User: The target is a DUF6522 family protein from Roseobacteraceae, possibly a single domain of it.

Target sequence: MKLSLANGQVTVDGADLAPLLAMEPDGLRRKMRDGDVRILSETGEGDDAGRQRVTFWTKQWRVRLTCDAEGVVVKQSRARIGP

Starting nanobody, numbered sequentially like the target: QVQLAESGGGLVQPGGSLRLSCSASGGIWKYRFVGWYRQAPGKQRELVASIMWLNLIFTNYADSVKGRFTISRDNVEKRVYLEMNNLKPEDTAVYYCNAFRFSKDYWGQGTQVTVSS

Co-folded model of the target and the binder:
């Protein structure tokens, strides 16, 4: 999985993200419009310089992606956090 | 009242390219959720591509256009674009810009795209 990095912005394809959150792309799009997905983007520093980590929360799941400077996901984790 | 304006439609041969542009009164940057829909005669309006900018950018594409169309936002020009490549006759439709804000959808007037030999 590869994220697009351009102009200091990370771009995520909804078709890639939605399965990780156990939903269809259109369903994820709707949840984002409803404010039901929390998103955090973090730029790496020190030993993690050049990496970015993005975390997504729904009521049921936390998904965390770490990518390198080219956007290649080098770490991925998924945890169930609700029913 | 929000006014969206589309431009860039036209007649093109199969395999050709077009770039659609969308702007909004008061600035498209006020809308975190912008998309392109299309409607062919006798068909329902369907989502073609959407772009959302929250803490990052999210894009979605209809399966029929993935790999051929690219949605983007230009913060300098204050526009949302749909770059359409390798156009096919089935892409013929009126294309509408959509913006979503305060739980309400806003629509432009539409721009005709015709792909024919």
């Amino acid at each position: 999985m590869k994220l697009s990095l351009a102009n200091g912005q990370v771009t995520v394809d909804g078709a890639d993200l939605a399965p990780l959150l156990a939903m269809e792309p259109d369903g994820l799009r709707r949840k984002m419009r409803d404010g039901d997905v929390r998103i955090l983007s973090e730029t790496g520093e020190g030993d993690d310089a050049g990496r970015q980590r993005v975390t997504f929360w729904t009521k049921q799941w936390r998904v965390r992606l770490t990518c390198d400077a080219e956007g290649v996901v080098v770490k991925q984790s998924r945890a169930r956090i609700g029913p | 009242q929000v006014q969206l304006a589309e431009s860039g439609g036209g007649l093109v041969q199969p395999g050709g390219s077009l770039r659609l542009s969308c702007s909004a009164s008061g600035g498209i940057w006020k809308y975190r959720f912008v998309g392109w829909y299309r409607q062919a005669p006798g068909k329902q309006r369907e989502l073609v591509a959407s772009i959302m900018w929250l803490n990052l950018i999210f894009t979605n594409y209809a399966d029929s256009v993935k790999g051929r169309f690219t949605i983007s936002r230009d913060n300098v020009e204050k526009r949302v674009y749909l770059e359409m490549n390798n156009l096919k006759p089935e892409d013929t439709a009126v294309y509408y810009c959509n913006a979503f804000r305060f739980s309400k959808d806003y629509w432009g007037q539409g721009t005709q795209v015709t792909v024919s030999s």

Model: Every effect on binding here is a computational judgment of a predicted interface, so neither the structures nor the outcomes are measured.

User: The first step changes the binder's CDR2: Ser50 to Gln, Asn55 to Trp and Phe58 to Trp. What happens?

Model: It is a large predicted loss, with no reliable placement of the binder. In the starting design, Ser50 grazes the target's Arg29, Asn55 hydrogen-bonds to the backbone of its Ile39, and Phe58 rests against its hydrophobic Val12, Leu17, Met32, Ile39 and Phe56. All the replacements are larger, so crowding is plausible, but no single change can be blamed.

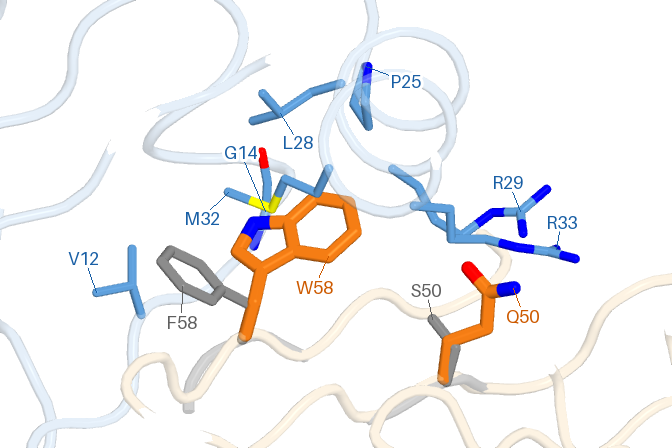
Phe58 to Trp and Ser50 to Gln, overlaid on the earlier pose, with old side chains gray, new ones orange and target residues such as Val12, Arg29 and Met32 blue. Here and below, any dashes link polar atoms that lie close in one sampled model; a bond that most other predictions lack is treated as absent in the text.

User: What about Ser50 to Arg, Phe58 to Tyr and Thr59 to Ala?

Model: Binding is predicted to be far worse, again without a trustworthy pose. Arg50 would put a positive charge near the target's Arg29, and Tyr58 would bring a hydroxyl into a greasy patch. Thr59 hydrogen-bonds to the target's Val12 and Gly14 through its backbone, which alanine could also do, although it favors extended strands less. Any of these could contribute.

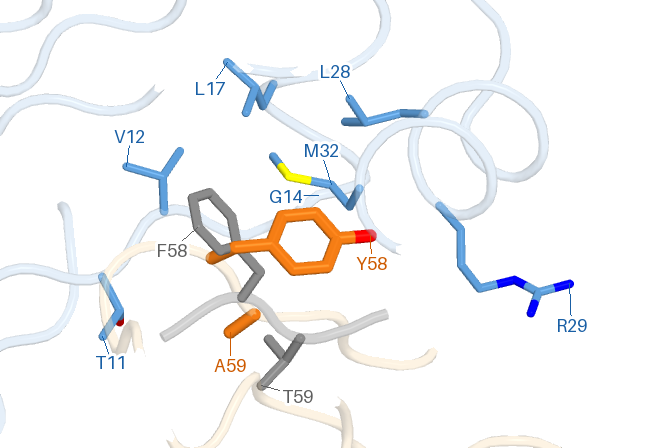
Phe58 to Tyr and Thr59 to Ala, with target residues including Val12, Gly14, Leu17 and Met32.

User: And Leu56 to Val alone, also in CDR2?

Model: Predicted binding is essentially unchanged, so the starting sequence remains the working design. Leu56 lies against the target's Val10, Ile39, Val54 and Phe56. The shorter valine no longer reaches Phe56 but keeps the rest, which appears to be enough.

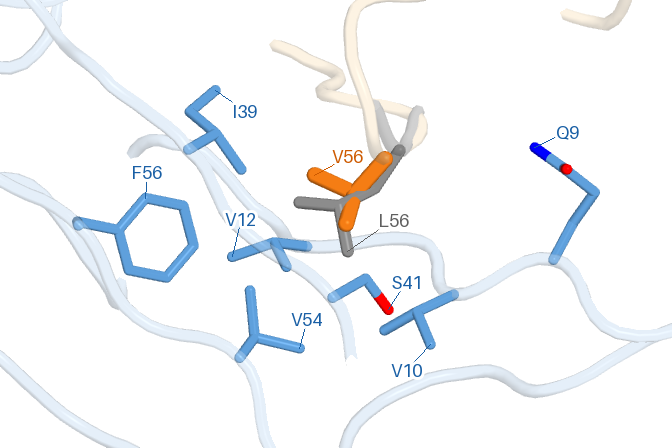
Leu56 to Val, with target residues including Val10, Ile39, Val54 and Phe56.

User: How does Ile57 to Ala fare alongside two CDR3 changes, Phe100 to Met and Asp105 to Glu?

Model: The modelled interaction gets much weaker, and the binder's placement becomes uncertain. Ile57 pairs its backbone with the target's Val10 and Val12, as neighboring strands in a sheet do, while its side chain covers Gln9 and Thr11. Phe100 leans on the target's Arg33, and Asp105 forms a salt bridge with it. Both regions are disturbed at once, so the cause is unresolved.

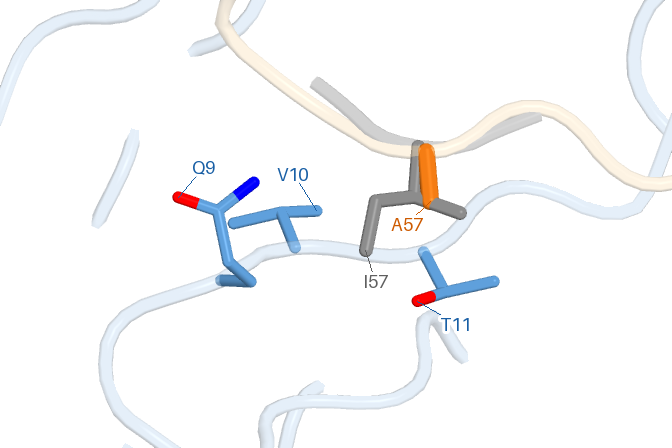
Ile57 to Ala, overlaid on the earlier pose, with the target's Gln9, Val10 and Thr11.

User: What does Phe33 to Tyr do in CDR1?

Model: It makes no appreciable difference to predicted binding and is not kept. Phe33 touches the target's helical Met32 and Arg33. Tyrosine keeps Arg33, gives up Met32, and both touches and hydrogen-bonds to Arg29. The binder's Met52, Leu56 and Asn60 also pick up contacts with the target's Arg33, Val12 and Arg29, respectively. Added contacts evidently need not add up to a gain.

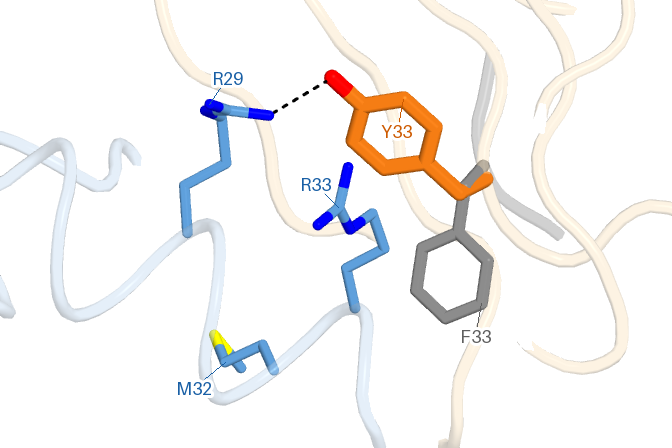
Phe33 to Tyr, with the target's Arg29, Met32 and Arg33.

User: Suppose the only change is Phe58 to Val.

Model: That is a predicted gain, and it becomes the working design. Valine stays against the target's Val12 and Met32 but loses the ring's contacts with Leu17, Ile39 and Phe56, so contacts alone do not explain it. Perhaps the ring is a tight fit, while a small side chain branched at its beta carbon suits the strand pairing on either side.

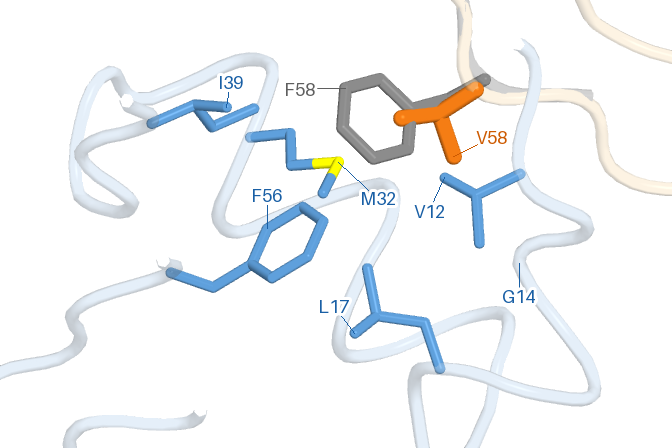
Phe58 to Val, with target residues including Val12, Leu17, Met32, Ile39 and Phe56.

User: With that in place, what about Leu54 to Ile in CDR2?

Model: The change is predicted to impair binding. Both side chains touch the target's Met32 and Ile39, but the neighboring binder residue, Asn55, stops resting against Ile39. Branching closer to the backbone may nudge this part of the loop out of position.

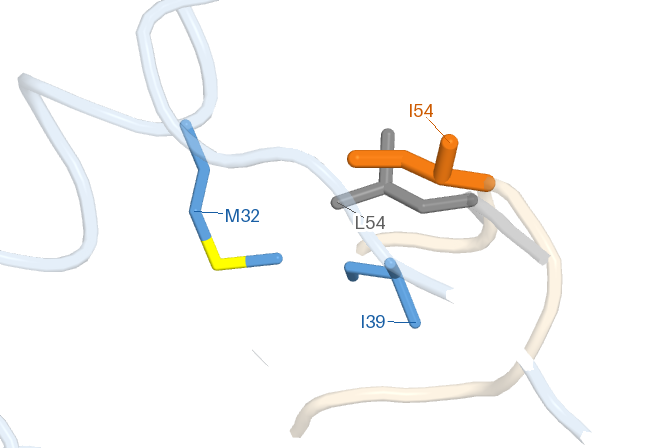
Leu54 to Ile, with the target's Met32 and Ile39.

User: And Thr59 to Leu?

Model: The modelled interaction holds level, and Thr59 stays. Leucine preserves the backbone hydrogen bonds to the target's Val12 and Gly14 and adds a contact with Thr11. This suggests that the position contributes mainly through its backbone.

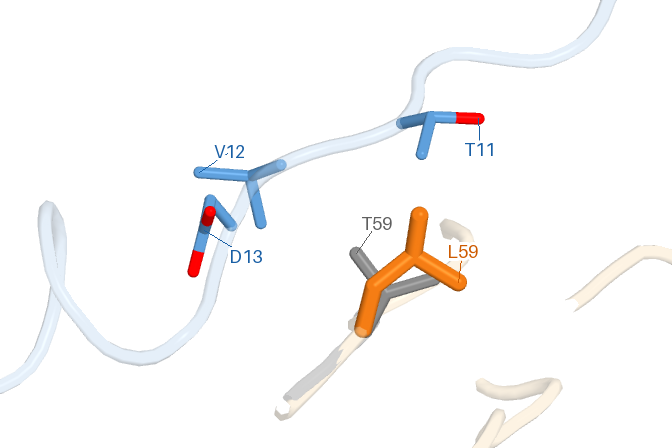
Thr59 to Leu, with the target's Thr11, Val12 and Asp13.

User: How about Ser50 to Thr?

Model: It is predicted to bind about as well, and is not carried forward. The added methyl group turns a glancing contact with the target's Arg29 into a fuller one. There seems to be room for it, but no reward.

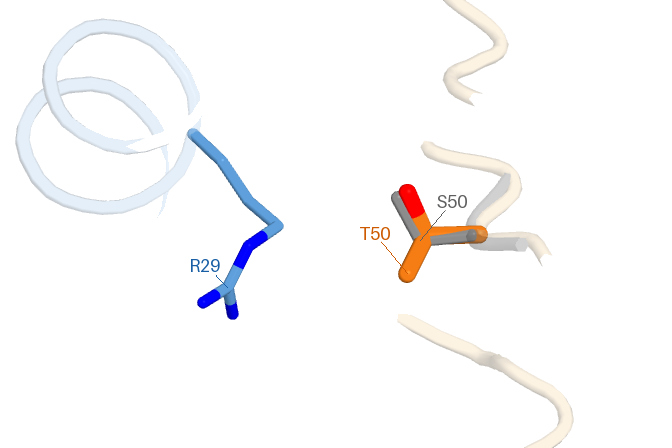
Ser50 to Thr, with the target's Arg29.

User: What if it is Ser50 to Ile instead?

Model: That variant is a poorer predicted binder. Isoleucine also reaches the target's Arg29, but the binder's framework residue Leu47 loses its own contact there. The target's Val12 also trades the binder's Val58 for Leu56. A side chain bulkier and less polar than threonine may displace its neighbors.

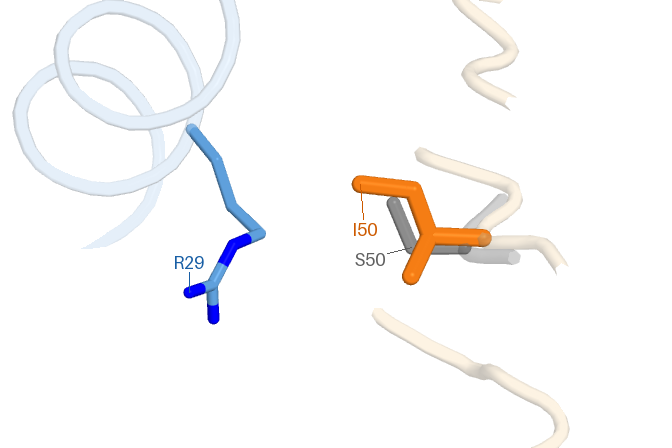
Ser50 to Ile, with the target's Arg29.

User: What comes of Met52 to Gln, also in CDR2?

Model: The modelled interaction gets weaker. Glutamine touches the same target residues as methionine, Arg29 and Met32, so the difference may be chemical. A polar amide is probably a worse partner for Met32 and for the hydrocarbon stem of Arg29.

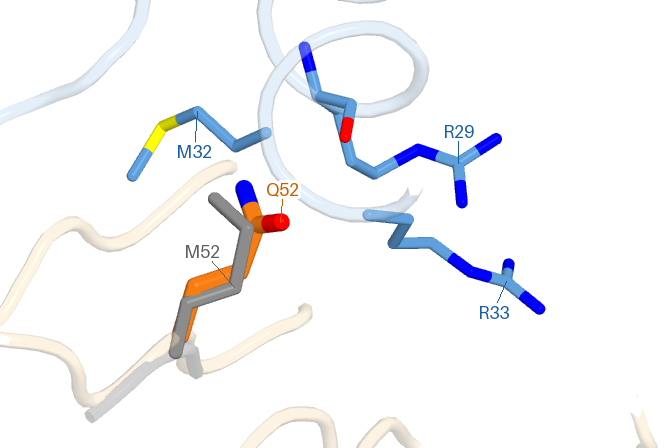
Met52 to Gln, with the target's Arg29, Met32 and Arg33.

User: This step combines Asn55 to Ile, Ile57 to Val and Val58 to Trp. What is the result?

Model: Predicted binding falls sharply, and no dependable pose emerges. Ile55 cannot make asparagine's side-chain hydrogen bond to the target's Ile39, Val57 offers less to cover its Gln9 and Thr11, and Trp58 is far bigger than the valine against its Val12 and Met32. Tryptophan at 58 again accompanies a large loss, though always with other changes.

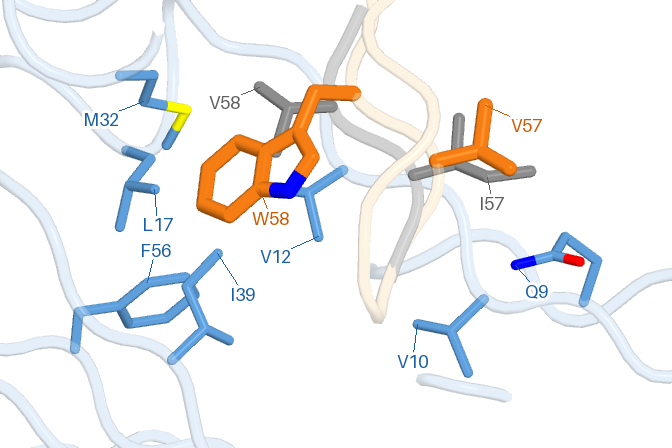
Val58 to Trp and Ile57 to Val, with target residues including Gln9, Val10, Val12 and Met32.

User: And Thr59 to Tyr?

Model: It is predicted to bind worse. The backbone bonds to the target's Val12 and Gly14 survive, the ring spreads over its Thr11, Val12 and Asp13, and the binder's Leu56 gains a contact with Val12. Those contacts do not account for the loss. Since leucine is tolerated, the larger, rigid ring may sit awkwardly along this strand.

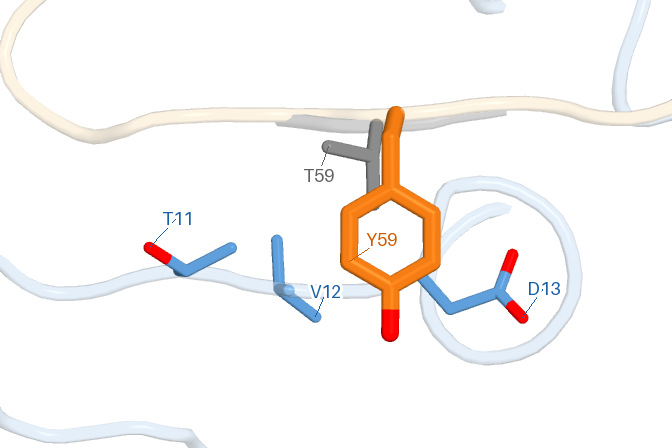
Thr59 to Tyr, with the target's Thr11, Val12 and Asp13.

User: What about Asp105 to Gly on its own?

Model: The result is a large predicted loss. The salt bridge to the target's Arg33 disappears, and glycine makes no lasting contact in its place. The binder's Phe33 and Leu54 both leave the target's Met32, with Phe33 picking up Arg29. Losing the charge pair, loosening CDR3 with a flexible glycine, or both may unsettle the hold on the helix.

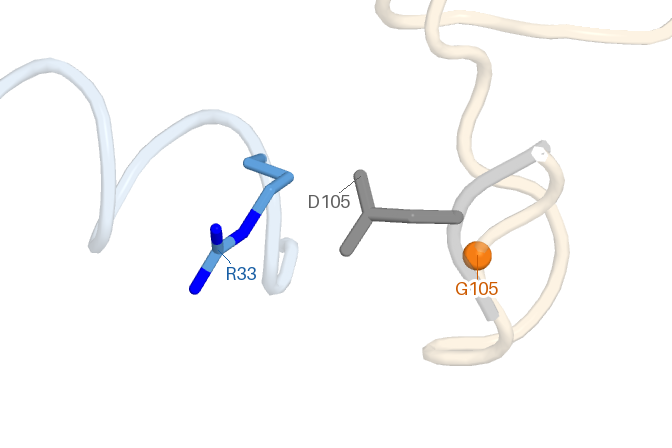
Asp105 to Gly, with the target's Arg33.

User: How does Leu56 to Val fare now that the working design carries Val58?

Model: Here it is predicted to improve binding, and it joins the working design. Valine keeps all of leucine's target partners: Val10, Ile39, Val54 and Phe56. With the binder's Phe58 present, this same change loses the target's Phe56 and is neutral. Removing that ring may let the shorter side chain settle closer, so a change's value can depend on its neighbors.

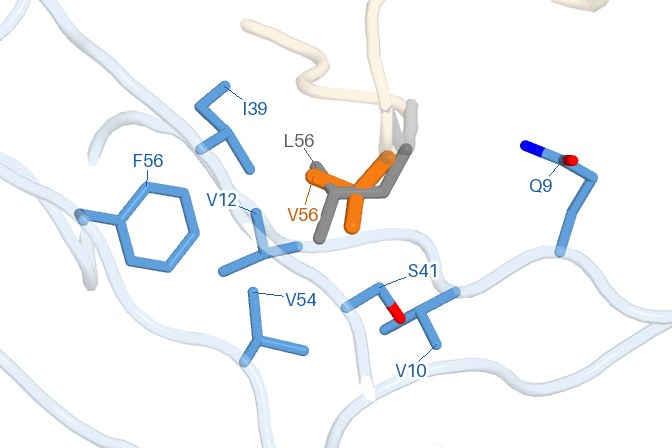
Leu56 to Val, with target residues including Val10, Ile39, Val54 and Phe56.

User: What happens with Ile57 to Arg, Phe100 to His and Asp105 to Glu?

Model: This is a much poorer predicted binder, with no convincing docked position. Arginine replaces a strand-favoring side chain over the target's Gln9 and Thr11, histidine offers its Arg33 a smaller, more polar ring, and glutamate lengthens that arginine's acidic partner. These positions fare badly together again, but their separate effects remain unknown.

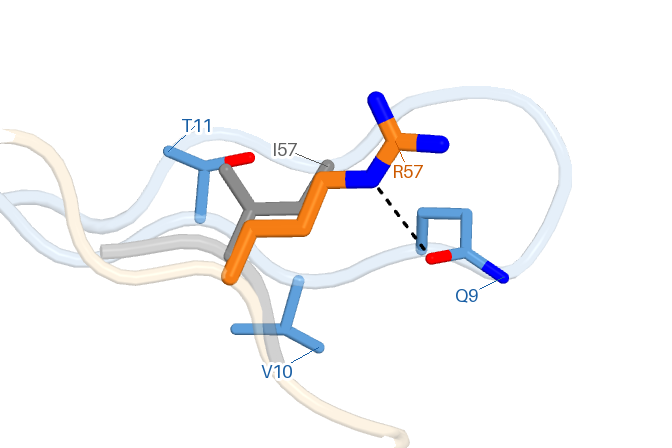
Ile57 to Arg, with the target's Gln9, Val10 and Thr11.

User: And Phe33 to Ala, Ser50 to Gly and Leu54 to Ala?

Model: Together they are predicted to impair binding severely. Ala33 only brushes the target's Arg29 and Arg33, Gly50 remains marginal at Arg29, and Ala54 leaves Met32 and Ile39 for a faint contact with Gln9. The binder's Asn55 also stops resting on the target's Ile39, and Val56 loses the target's Phe56. The combined trimming probably removes too much hydrophobic surface.

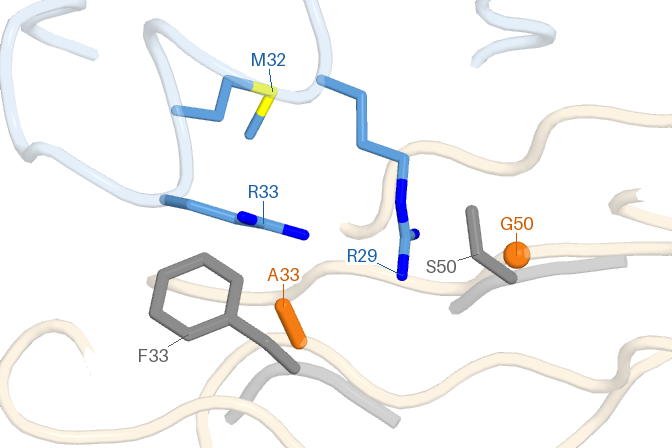
Phe33 to Ala and Ser50 to Gly, with the target's Arg29, Met32 and Arg33.

User: What about Tyr31 to Ile and Phe33 to Tyr in CDR1, with Asn55 to Ala?

Model: The modelled interaction gets stronger, and all three changes enter the working design. Position 31 has no persistent target contact before or after. Tyr33 leaves the target's Met32, keeps Arg33 and hydrogen-bonds to Arg29, while Ala55 still touches the target's Ile39 without asparagine's hydrogen bond. The binder's Met52 and Asn60 gain contacts with the target's Arg33 and Arg29, respectively.

Meanwhile, Leu54 loses the target's Met32, Val56 loses its Ile39, and the Asp105 salt bridge goes, so that bridge is not indispensable in this setting. No one change earns the credit, especially as Tyr33 alone is neutral in the starting design.

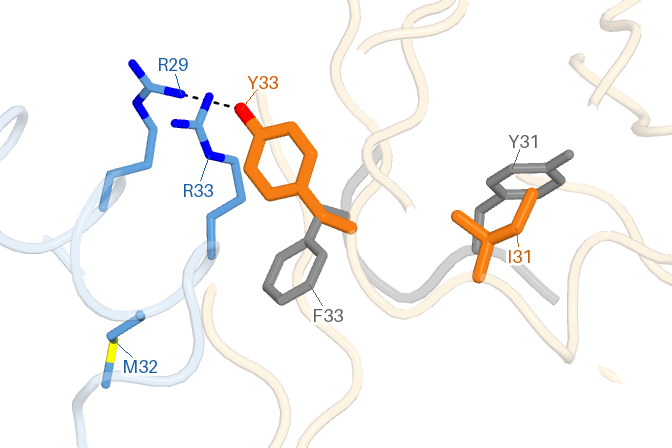
Phe33 to Tyr and Tyr31 to Ile, with the target's Arg29, Met32 and Arg33.

User: Which design is best overall?

Model: The one from that step, which carries Tyr31 to Ile, Phe33 to Tyr, Asn55 to Ala, Leu56 to Val and Phe58 to Val. It is predicted to bind far better than the start, and its interface is modelled with confidence.

Final sequence: QVQLAESGGGLVQPGGSLRLSCSASGGIWKIRYVGWYRQAPGKQRELVASIMWLAVIVTNYADSVKGRFTISRDNVEKRVYLEMNNLKPEDTAVYYCNAFRFSKDYWGQGTQVTVSS

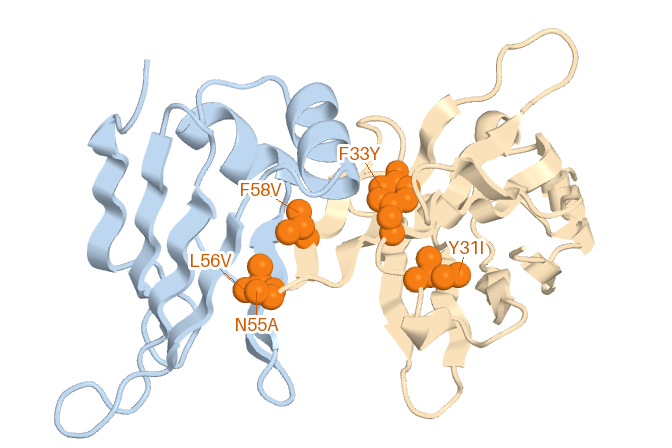
The whole final complex, with the target pale blue, the binder pale orange and side chains that differ from the start as orange spheres.

User: So what does this target want from a binder?

Model: The predictions favor a CDR2 strand that pairs, through the backbones of Ile57 and Thr59, with the target's Val10, Val12 and Gly14. Compact hydrophobic side chains suit the adjoining patch: valine at 58 against the target's Met32, and with it valine at 56 against the target's Val10, Val54 and Phe56. Binder position 54 prefers leucine to isoleucine beside the target's Ile39, and position 55 can do without its hydrogen bond.

Against the target's helix of Arg29, Met32 and Arg33, the predictions favor methionine at 52, an aromatic ring at 33 and a small serine or threonine at 50, supported by the framework's Leu47 and Asn60. Asp105 is worth keeping, even though its salt bridge is absent from the best model. So are Ile57 and Phe100, although neither is changed alone.

The single changes that are predicted to weaken binding are isoleucine at 50 or 54, glutamine at 52, tyrosine at 59 and glycine at 105. Tryptophan or tyrosine at 58, and trimming 33, 50 and 54 together, also look risky, on evidence from combined changes only. Overall, the predictions favor side chains that fit over those that simply touch more of the target.